The target is a nucleotidyltransferase family protein from Alphaproteobacteria.

Target sequence: MDQHLPALATASLAEQQQALAGIVLADPDLSAIVDLIADQDLPDGWLVAGAIYQTVWNRIAGHRRQTGIKDYDVIYFDPDTSYEAEDRVIRRMEAACRPLGLAVEVRNQARVHLWYEERFGFPIAPLTSSAESLLFYASTTHSVGVRRNAAGGLDMLAPYGLADVFAMHLRPNRLRPNGPSHDAKARRCLVTWPMLTVEWW

Starting nanobody, numbered sequentially along the chain: QVQLVEYGGGSVQAGGYLRLSCVASGSVSLIKAVGWYRQAPGKERELVASILSNGFTKYADSVKGRFTISRDNAKNTVYLQMNSLKPEDTAVYYCAALVLGLGGETYWGQGTQVTVSS

Backbone model:
Amino acid sequence: MDQHLPALATASLAEQQQALAGIVLADPDLSAIVDLIADQDLPDGWLVAGAIYQTVWNRIAGHRRQTGIKDYDVIYFDPDTSYEAEDRVIRRMEAACRPLGLAVEVRNQARVHLWYEERFGFPIAPLTSSAESLLFYASTTHSVGVRRNAAGGLDMLAPYGLADVFAMHLRPNRLRPNGPSHDAKARRCLVTWPMLTVEWW
Amino acid sequence: QVQLVEYGGGSVQAGGYLRLSCVASGSVSLIKAVGWYRQAPGKERELVASILSNGFTKYADSVKGRFTISRDNAKNTVYLQMNSLKPEDTAVYYCAALVLGLGGETYWGQGTQVTVSS
């Protein structure tokens, strides 16, 4: 059991990032996907959110490493916003994930504004990068991303830090009207990780 | 490039066993994962089992406890040991390999028929 992980909630960001990198690189599924993102040369490509922090929570809770993990979220940024270009990327990534036995969700962040209003009820300006999209996730706890760097380690996105991930604390993102989305996702997470603490909207 | 060839298919009575082999050639050091898939007539291809280069294995629920995936690195071969075969296991079995370092592509074998009679 990884008894030191909850104590990292009060550690420096650098210590938290080192611990997260170790977890990601040791996990056979997370490491395979970050390698695949790099090998397919996805522009501004990142593994994000769910599978990352849920793997940390499984380690803290002593669960099997894939407990509650349904899919792996991949984002990228390509100014070709056509449906057909995104569909080709999605199908190529899905095909590559089949021998891994993993379900992947892939989205071009340059397209988010084209469907966001229909999904969430208000328009947004076009995003300028994958990193920008993480600023607006429904829970700030969920805003984490990783990718392979040229030196063989990981680059990370954590615009709201990693303390809440290691503390197993869900915090809403109040930059948008995220209440329904945050609260619904928190209720689902509590089924698998009942030791989570939640800041409700 | 990677080439995959399946061996070991055939006909067997229910309750019997078969061992399939997936022999890889070419850029075999770049293989990250090998999966066995099967496709019955009129059905979609489904994952049966997979093994990652670090030895981690996964199984479909319908085959857990009956099938075992394993790897012999010296022979560049992945095996599927199929015990307690049922008529429902009748299908063409394919191996597939994810290769990294060549653009993240999956390569497929041509398939081998497994027929389980009652």

All structures and binding outcomes here are computed predictions, and none has been measured in an assay.

The first round tries G101→R in the binder's CDR3, where the glycine backbone hydrogen-bonds to the target's D39. The substitution is predicted to make the nanobody bind much worse, and the model can no longer place it reliably. Arginine beside an aspartate looks attractive, but the existing contact runs through the main chain, and the loop may need glycine's flexibility to make it. The starting design remains the template.

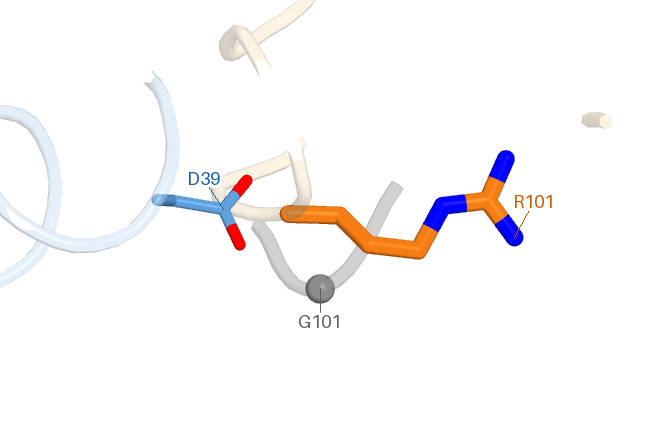
G101→R laid onto the earlier design's pose, with the old residue in gray, the new side chain in orange and the target's D39 in blue. The close-ups each come from a single predicted structure, whose polar contacts are dashed; the text goes by what most predictions agree on, which may be fewer bonds.

Next is T106→D, further along CDR3. The threonine hydrogen-bonds to the backbone of target A95 and rests against P99. In this variant the predicted association is far weaker than in the template, with no dependable docking. Aspartate has neither a hydroxyl to donate to a backbone carbonyl nor a methyl to lay on a proline, so it probably fails at both jobs.

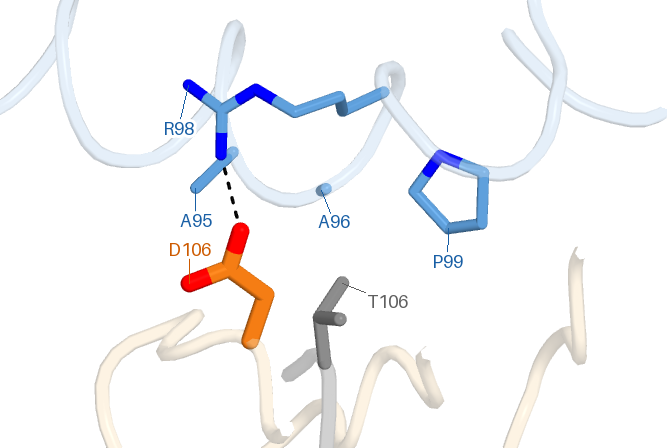
T106→D with target residues A95, A96, R98 and P99.

E105→R reverses the charge of a CDR3 residue that forms a salt bridge with the target's R92. With this substitution the complex is expected to be more stable. R105 finds no lasting partner, and the binder's G103 also loses its backbone hydrogen bond to R92, so the contacts do not explain the gain. Possibly a more positive loop suits the nearby target aspartates, D35 and D39. The template now carries R105.

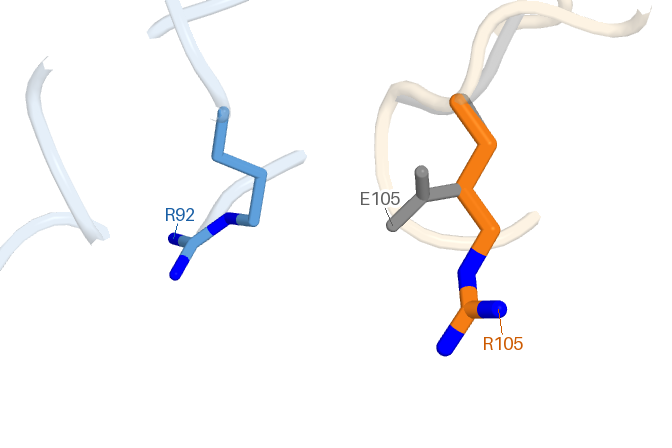
E105→R with target residue R92.

In CDR2, F56→N replaces a ring that lies against the target's P28 and R65. The variant is modelled as a much weaker binder than the template, and its position on the target becomes uncertain. A short, polar asparagine may not reach the proline well enough to hold this edge of the interface. F56 stays.

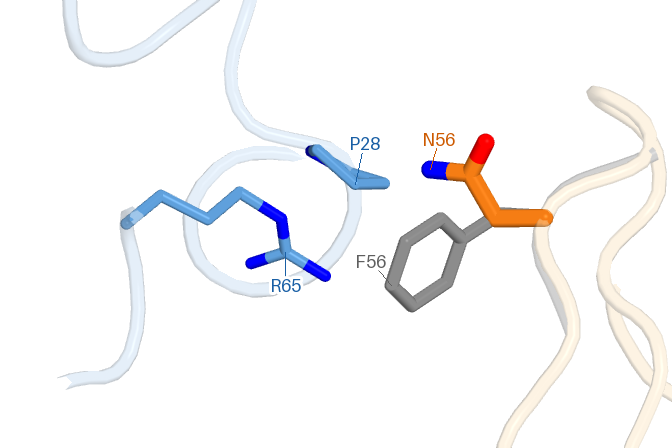
F56→N laid onto the earlier design's pose, with target residues P28 and R65.

G104→E returns to CDR3, at a glycine whose backbone hydrogen-bonds to target D39 and Q40. Predicted binding is severely impaired, and no convincing complex emerges. The likely trouble is fitting a side chain where the main chain runs so close to the target, and a negative charge near D39 would add to it.

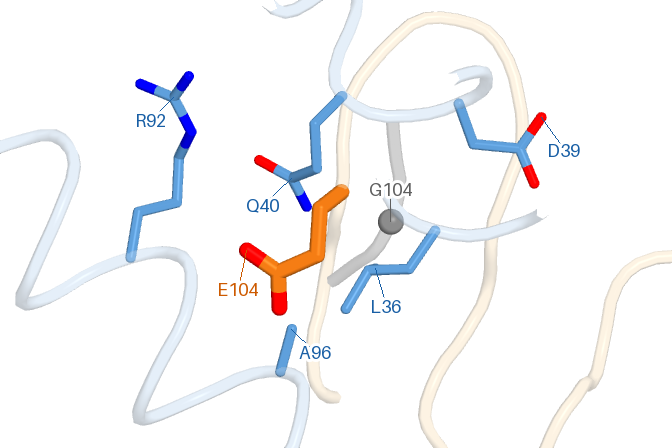
G104→E with target residues L36, D39, Q40, R92 and A96.

L98→I swaps isomers at a CDR3 position that sits against the target's A96, P99 and L100. This is predicted to make the nanobody bind far worse, leaving it without a settled orientation. Since size and hydrophobicity hardly change, I read this as a matter of shape. Isoleucine branches next to the backbone, whereas leucine carries its fork further out, where it can spread over this nonpolar patch.

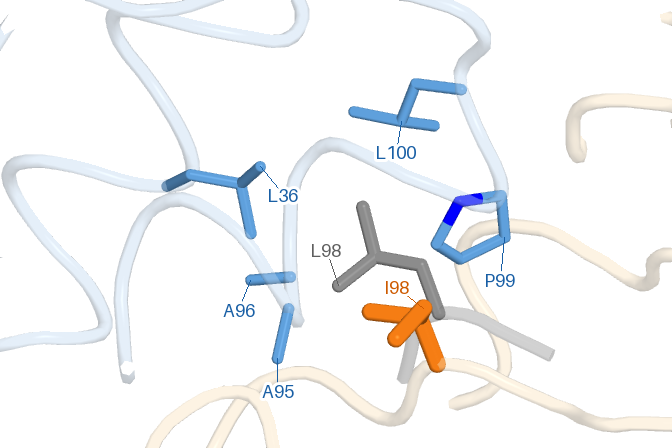
L98→I with target residues L36, A95, A96, P99 and L100.

The same exchange is then made at the binder's own L100, also in CDR3, which in the current template touches the target's L36. In the L100→I variant the computed interaction is stronger than in the template. I100 contacts D35 and D39 as well as L36, while in CDR2, S50 gains a hydrogen bond to the backbone of target P99 and N54 settles against P28. Here the earlier branch seems to fit the helix surface and may help seat the whole nanobody. The same swap can thus have opposite effects at nearby positions. I100 joins R105 in the template.

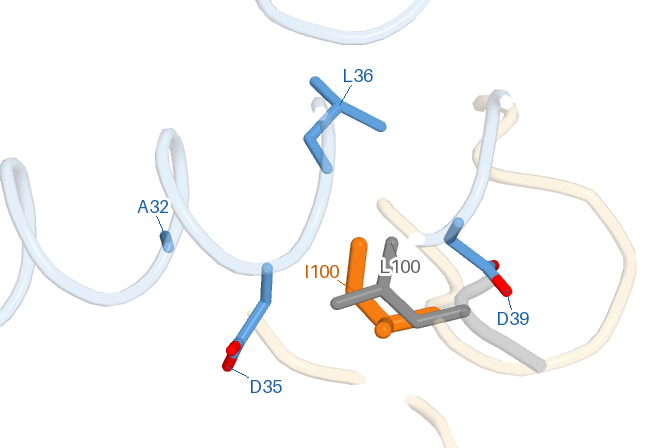
L100→I with target residues A32, D35, L36 and D39.

G104→P revisits the CDR3 glycine that offers its backbone to target D39 and Q40. With proline there, the complex is expected to be much less stable, and the model cannot dock it with any certainty. Proline lacks an amide hydrogen and restricts the main chain, either of which could undo those hydrogen bonds. Evidently it does not take a negative charge to upset this position.

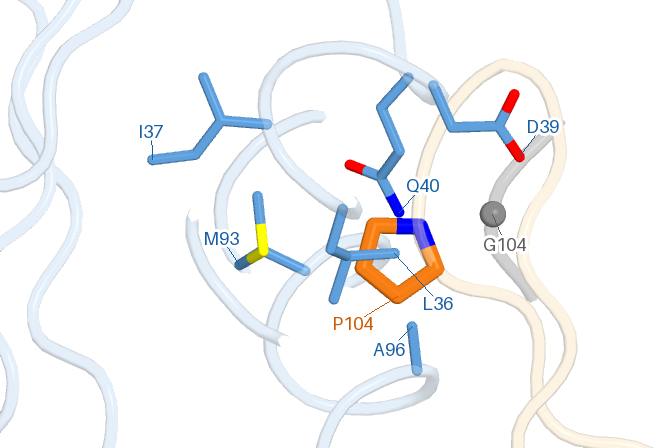
G104→P laid onto the earlier design's pose, with target residues L36, I37, D39, Q40, M93 and A96.

V99→R changes a CDR3 residue that only grazes the target's D39. The variant comes out as a far weaker binder in the prediction, with no trustworthy placement. So slight a contact does not account for the loss. The valine may instead support the loop's conformation, sitting as it does between the binder's L98 and I100, and it is kept.

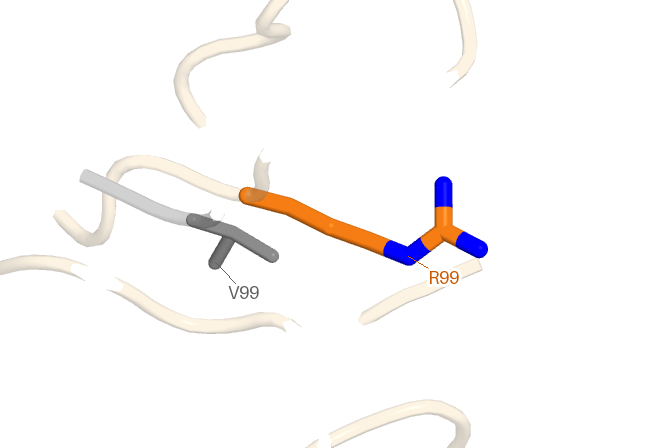
V99→R, with no target residue close enough to be drawn.

Back in CDR2, L52→Y alters a leucine that leans on the target's P28. Predicted binding is improved. The tyrosine keeps P28, extends to target L100 and hydrogen-bonds to D29, although the binder's A33 eases off P99 and its N54 off P28. A ring tipped with a hydroxyl plausibly suits a spot where nonpolar residues flank a carboxylate. Y52 is carried forward with I100 and R105.

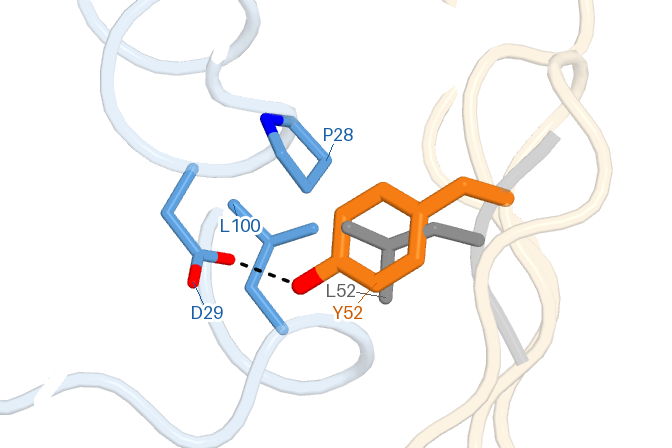
L52→Y with target residues P28, D29 and L100.

Y52→I then replaces that tyrosine, with its contacts to target P28, D29 and L100. The substitution is predicted to make the nanobody bind much worse. Isoleucine still touches P28 and L100, but the hydrogen bond to D29 is gone. The binder's A33 returns to P99 and its T106 hydrogen-bonds to the backbone of A95, without making up the loss. Nonpolar contact alone appears insufficient to match the tyrosine, which stays.

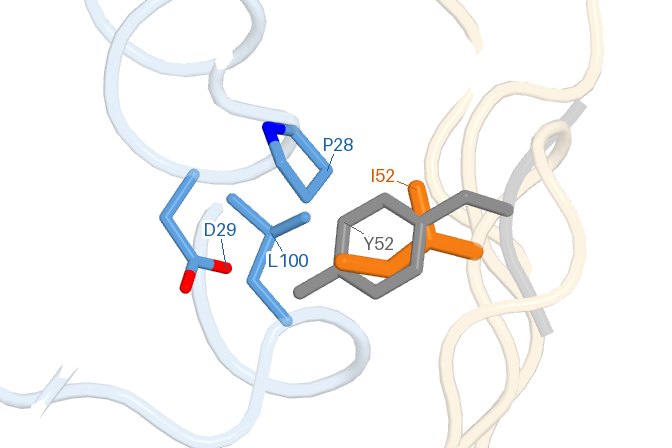
Y52→I with target residues P28, D29 and L100.

G104→M puts a flexible, uncharged side chain on the CDR3 glycine that bonds to target D39 and Q40. In this variant the modelled association is far weaker than in the template, and the binding mode is unresolved. Glutamate, proline and methionine have little in common, yet all do badly. The simplest inference is that the position needs glycine itself, for lack of room or for its backbone angles.

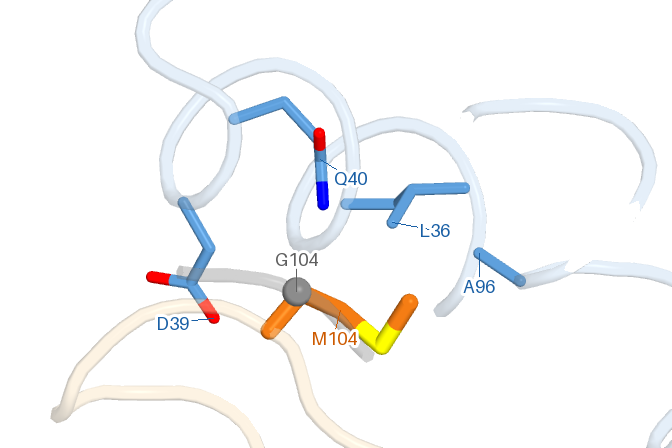
G104→M with target residues L36, D39, Q40 and A96.

F56→Q again replaces the CDR2 ring that meets the target's P28 and R65. With glutamine, the complex is expected to be about as stable as before. Q56 holds P28 and lets go of R65, while the binder's K32 gains a hydrogen bond to S31 and its Y52 presses against D29. So the ring is not essential in this template. Glutamine's extra methylene may provide reach that asparagine lacked, though the template has also changed since that round. With no clear gain, F56 is retained.

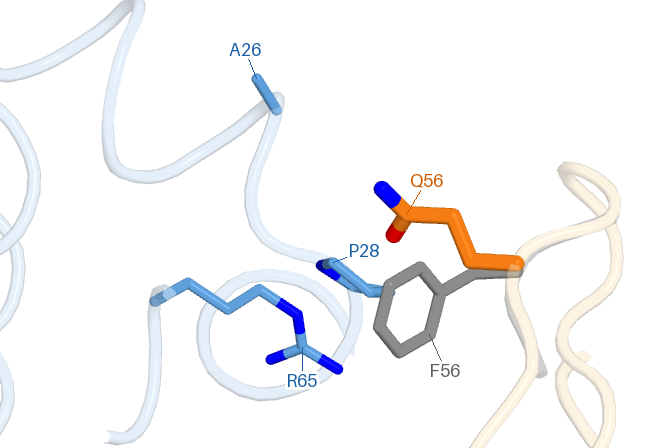
F56→Q with target residues A26, P28 and R65.

In CDR1, K32→S shortens a lysine that lies over the target's A32 and, in this template, forms a salt bridge with D35. The variant is predicted to be a much weaker binder, and the model loses any firm sense of where it sits. Serine supplies neither the aliphatic stem nor the positive charge, and probably both matter, although this round cannot separate them.

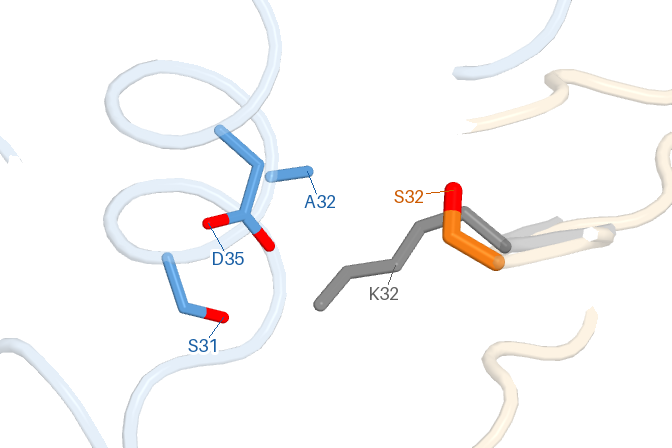
K32→S with target residues S31, A32 and D35.

Its CDR1 neighbour is next, with A33→Y at an alanine that just brushes the target's P99 and L100. Computed binding is badly impaired. The tyrosine does contact both residues and hydrogen-bonds to the backbone of P99, and the binder's Y37 gains contact with P99 and its K32 a hydrogen bond to S31. But the binder's S50 loses its bond to P99, its L98 comes away from A96 and P99, and K32 ends up near the like-charged target R148. The ring seems to win its contacts by displacing better ones, so A33 stays.

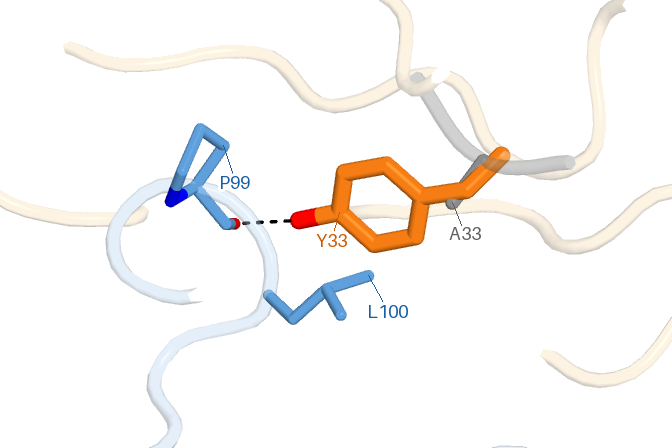
A33→Y with target residues P99 and L100.

G101→Y tests an aromatic at the CDR3 glycine whose backbone bonds to target D39. It is predicted to make the nanobody bind far worse, with no credible docked arrangement. Tyrosine and arginine now give the same result, which points to bulk or lost backbone freedom more than to charge. Small side chains remain untested here.

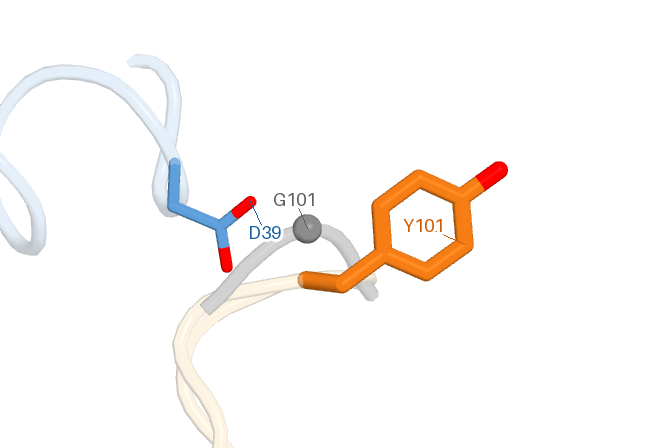
G101→Y with target residue D39.

N54→S trims a CDR2 residue that now makes only glancing contact with the target's P28. In this variant the predicted interaction is about as strong as in the template. S54 has no persistent contact, and the only other change brings the binder's K64 near the target's R64, a pairing of like charges with no evident net cost. Position 54 appears peripheral, and the template keeps its asparagine.

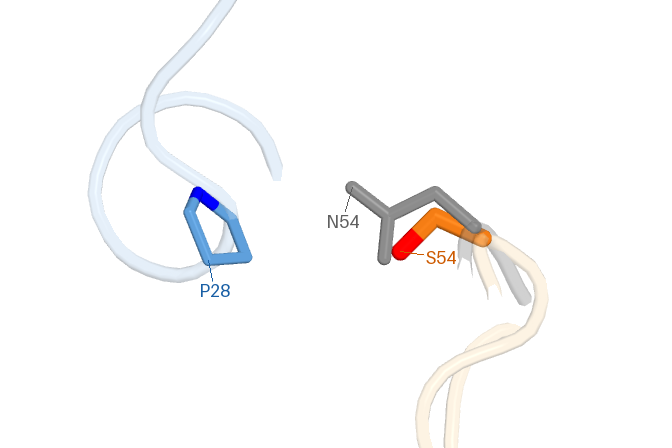
N54→S with target residue P28.

Y52→T offers a hydroxyl on a much shorter side chain, in place of the CDR2 tyrosine that contacts target P28, D29 and L100. With threonine, the complex is expected to be less stable. T52 touches only P28, and the binder's A33 moves back against P99. Presumably the hydroxyl helps only if it can reach D29, which fits tyrosine doing better than leucine, isoleucine and threonine. The contacts do not explain why threonine costs less than isoleucine.

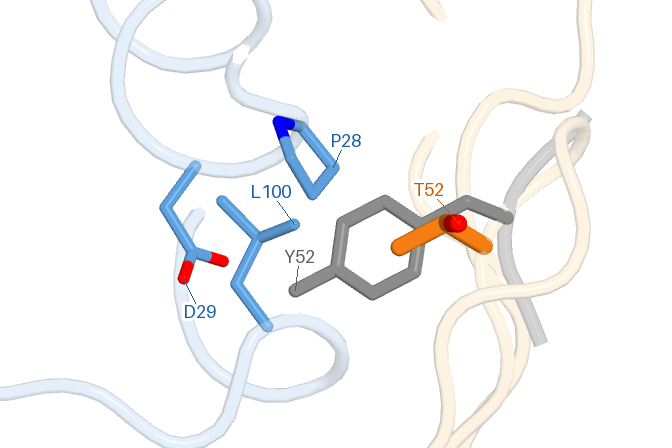
Y52→T with target residues P28, D29 and L100.

The best design overall combines E105→R, L100→I and L52→Y. It is predicted to bind far better than the starting nanobody, and its interface is modelled with confidence.

Final sequence: QVQLVEYGGGSVQAGGYLRLSCVASGSVSLIKAVGWYRQAPGKERELVASIYSNGFTKYADSVKGRFTISRDNAKNTVYLQMNSLKPEDTAVYYCAALVIGLGGRTYWGQGTQVTVSS

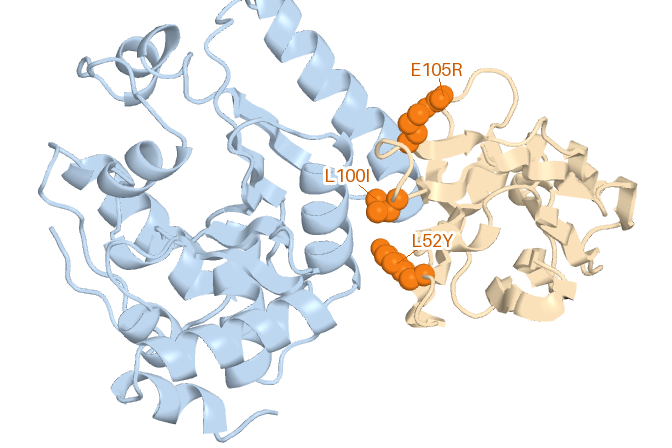
The whole final complex, with the target in pale blue, the binder in pale orange and the side chains that differ from the start as orange spheres.

For this target, the predictions favor a binder that covers the nonpolar surface of P28, L36, A96, P99 and L100 while pairing with the aspartates D29, D35 and D39. In the binder's CDR3, that means leucine at 98, isoleucine at 100 and a glycine-rich stretch from 101 to 104 whose backbone meets target D39 and Q40. Valine is preferred to arginine at 99, and threonine at 106 serves target A96 and P99. Arginine is preferred to glutamate at 105, despite having no steady partner.

Elsewhere on the binder, the predictions favor lysine at 32 for target D35, a small residue at 33, and tyrosine at 52 to span target P28, D29 and L100. Position 56 seems to need enough length to reach P28, from phenylalanine or glutamine, while 54 accepts asparagine or serine. The binder's Y37 and W108 against target R98, its S50 at P99 and its K58 at D29 and L100 also contribute in the model, but were never varied. The changes to avoid are replacing the glycines at 101 and 104, bulk at 33, aspartate at 106, short side chains at 32 and 56, and β-branching at 52 and 98.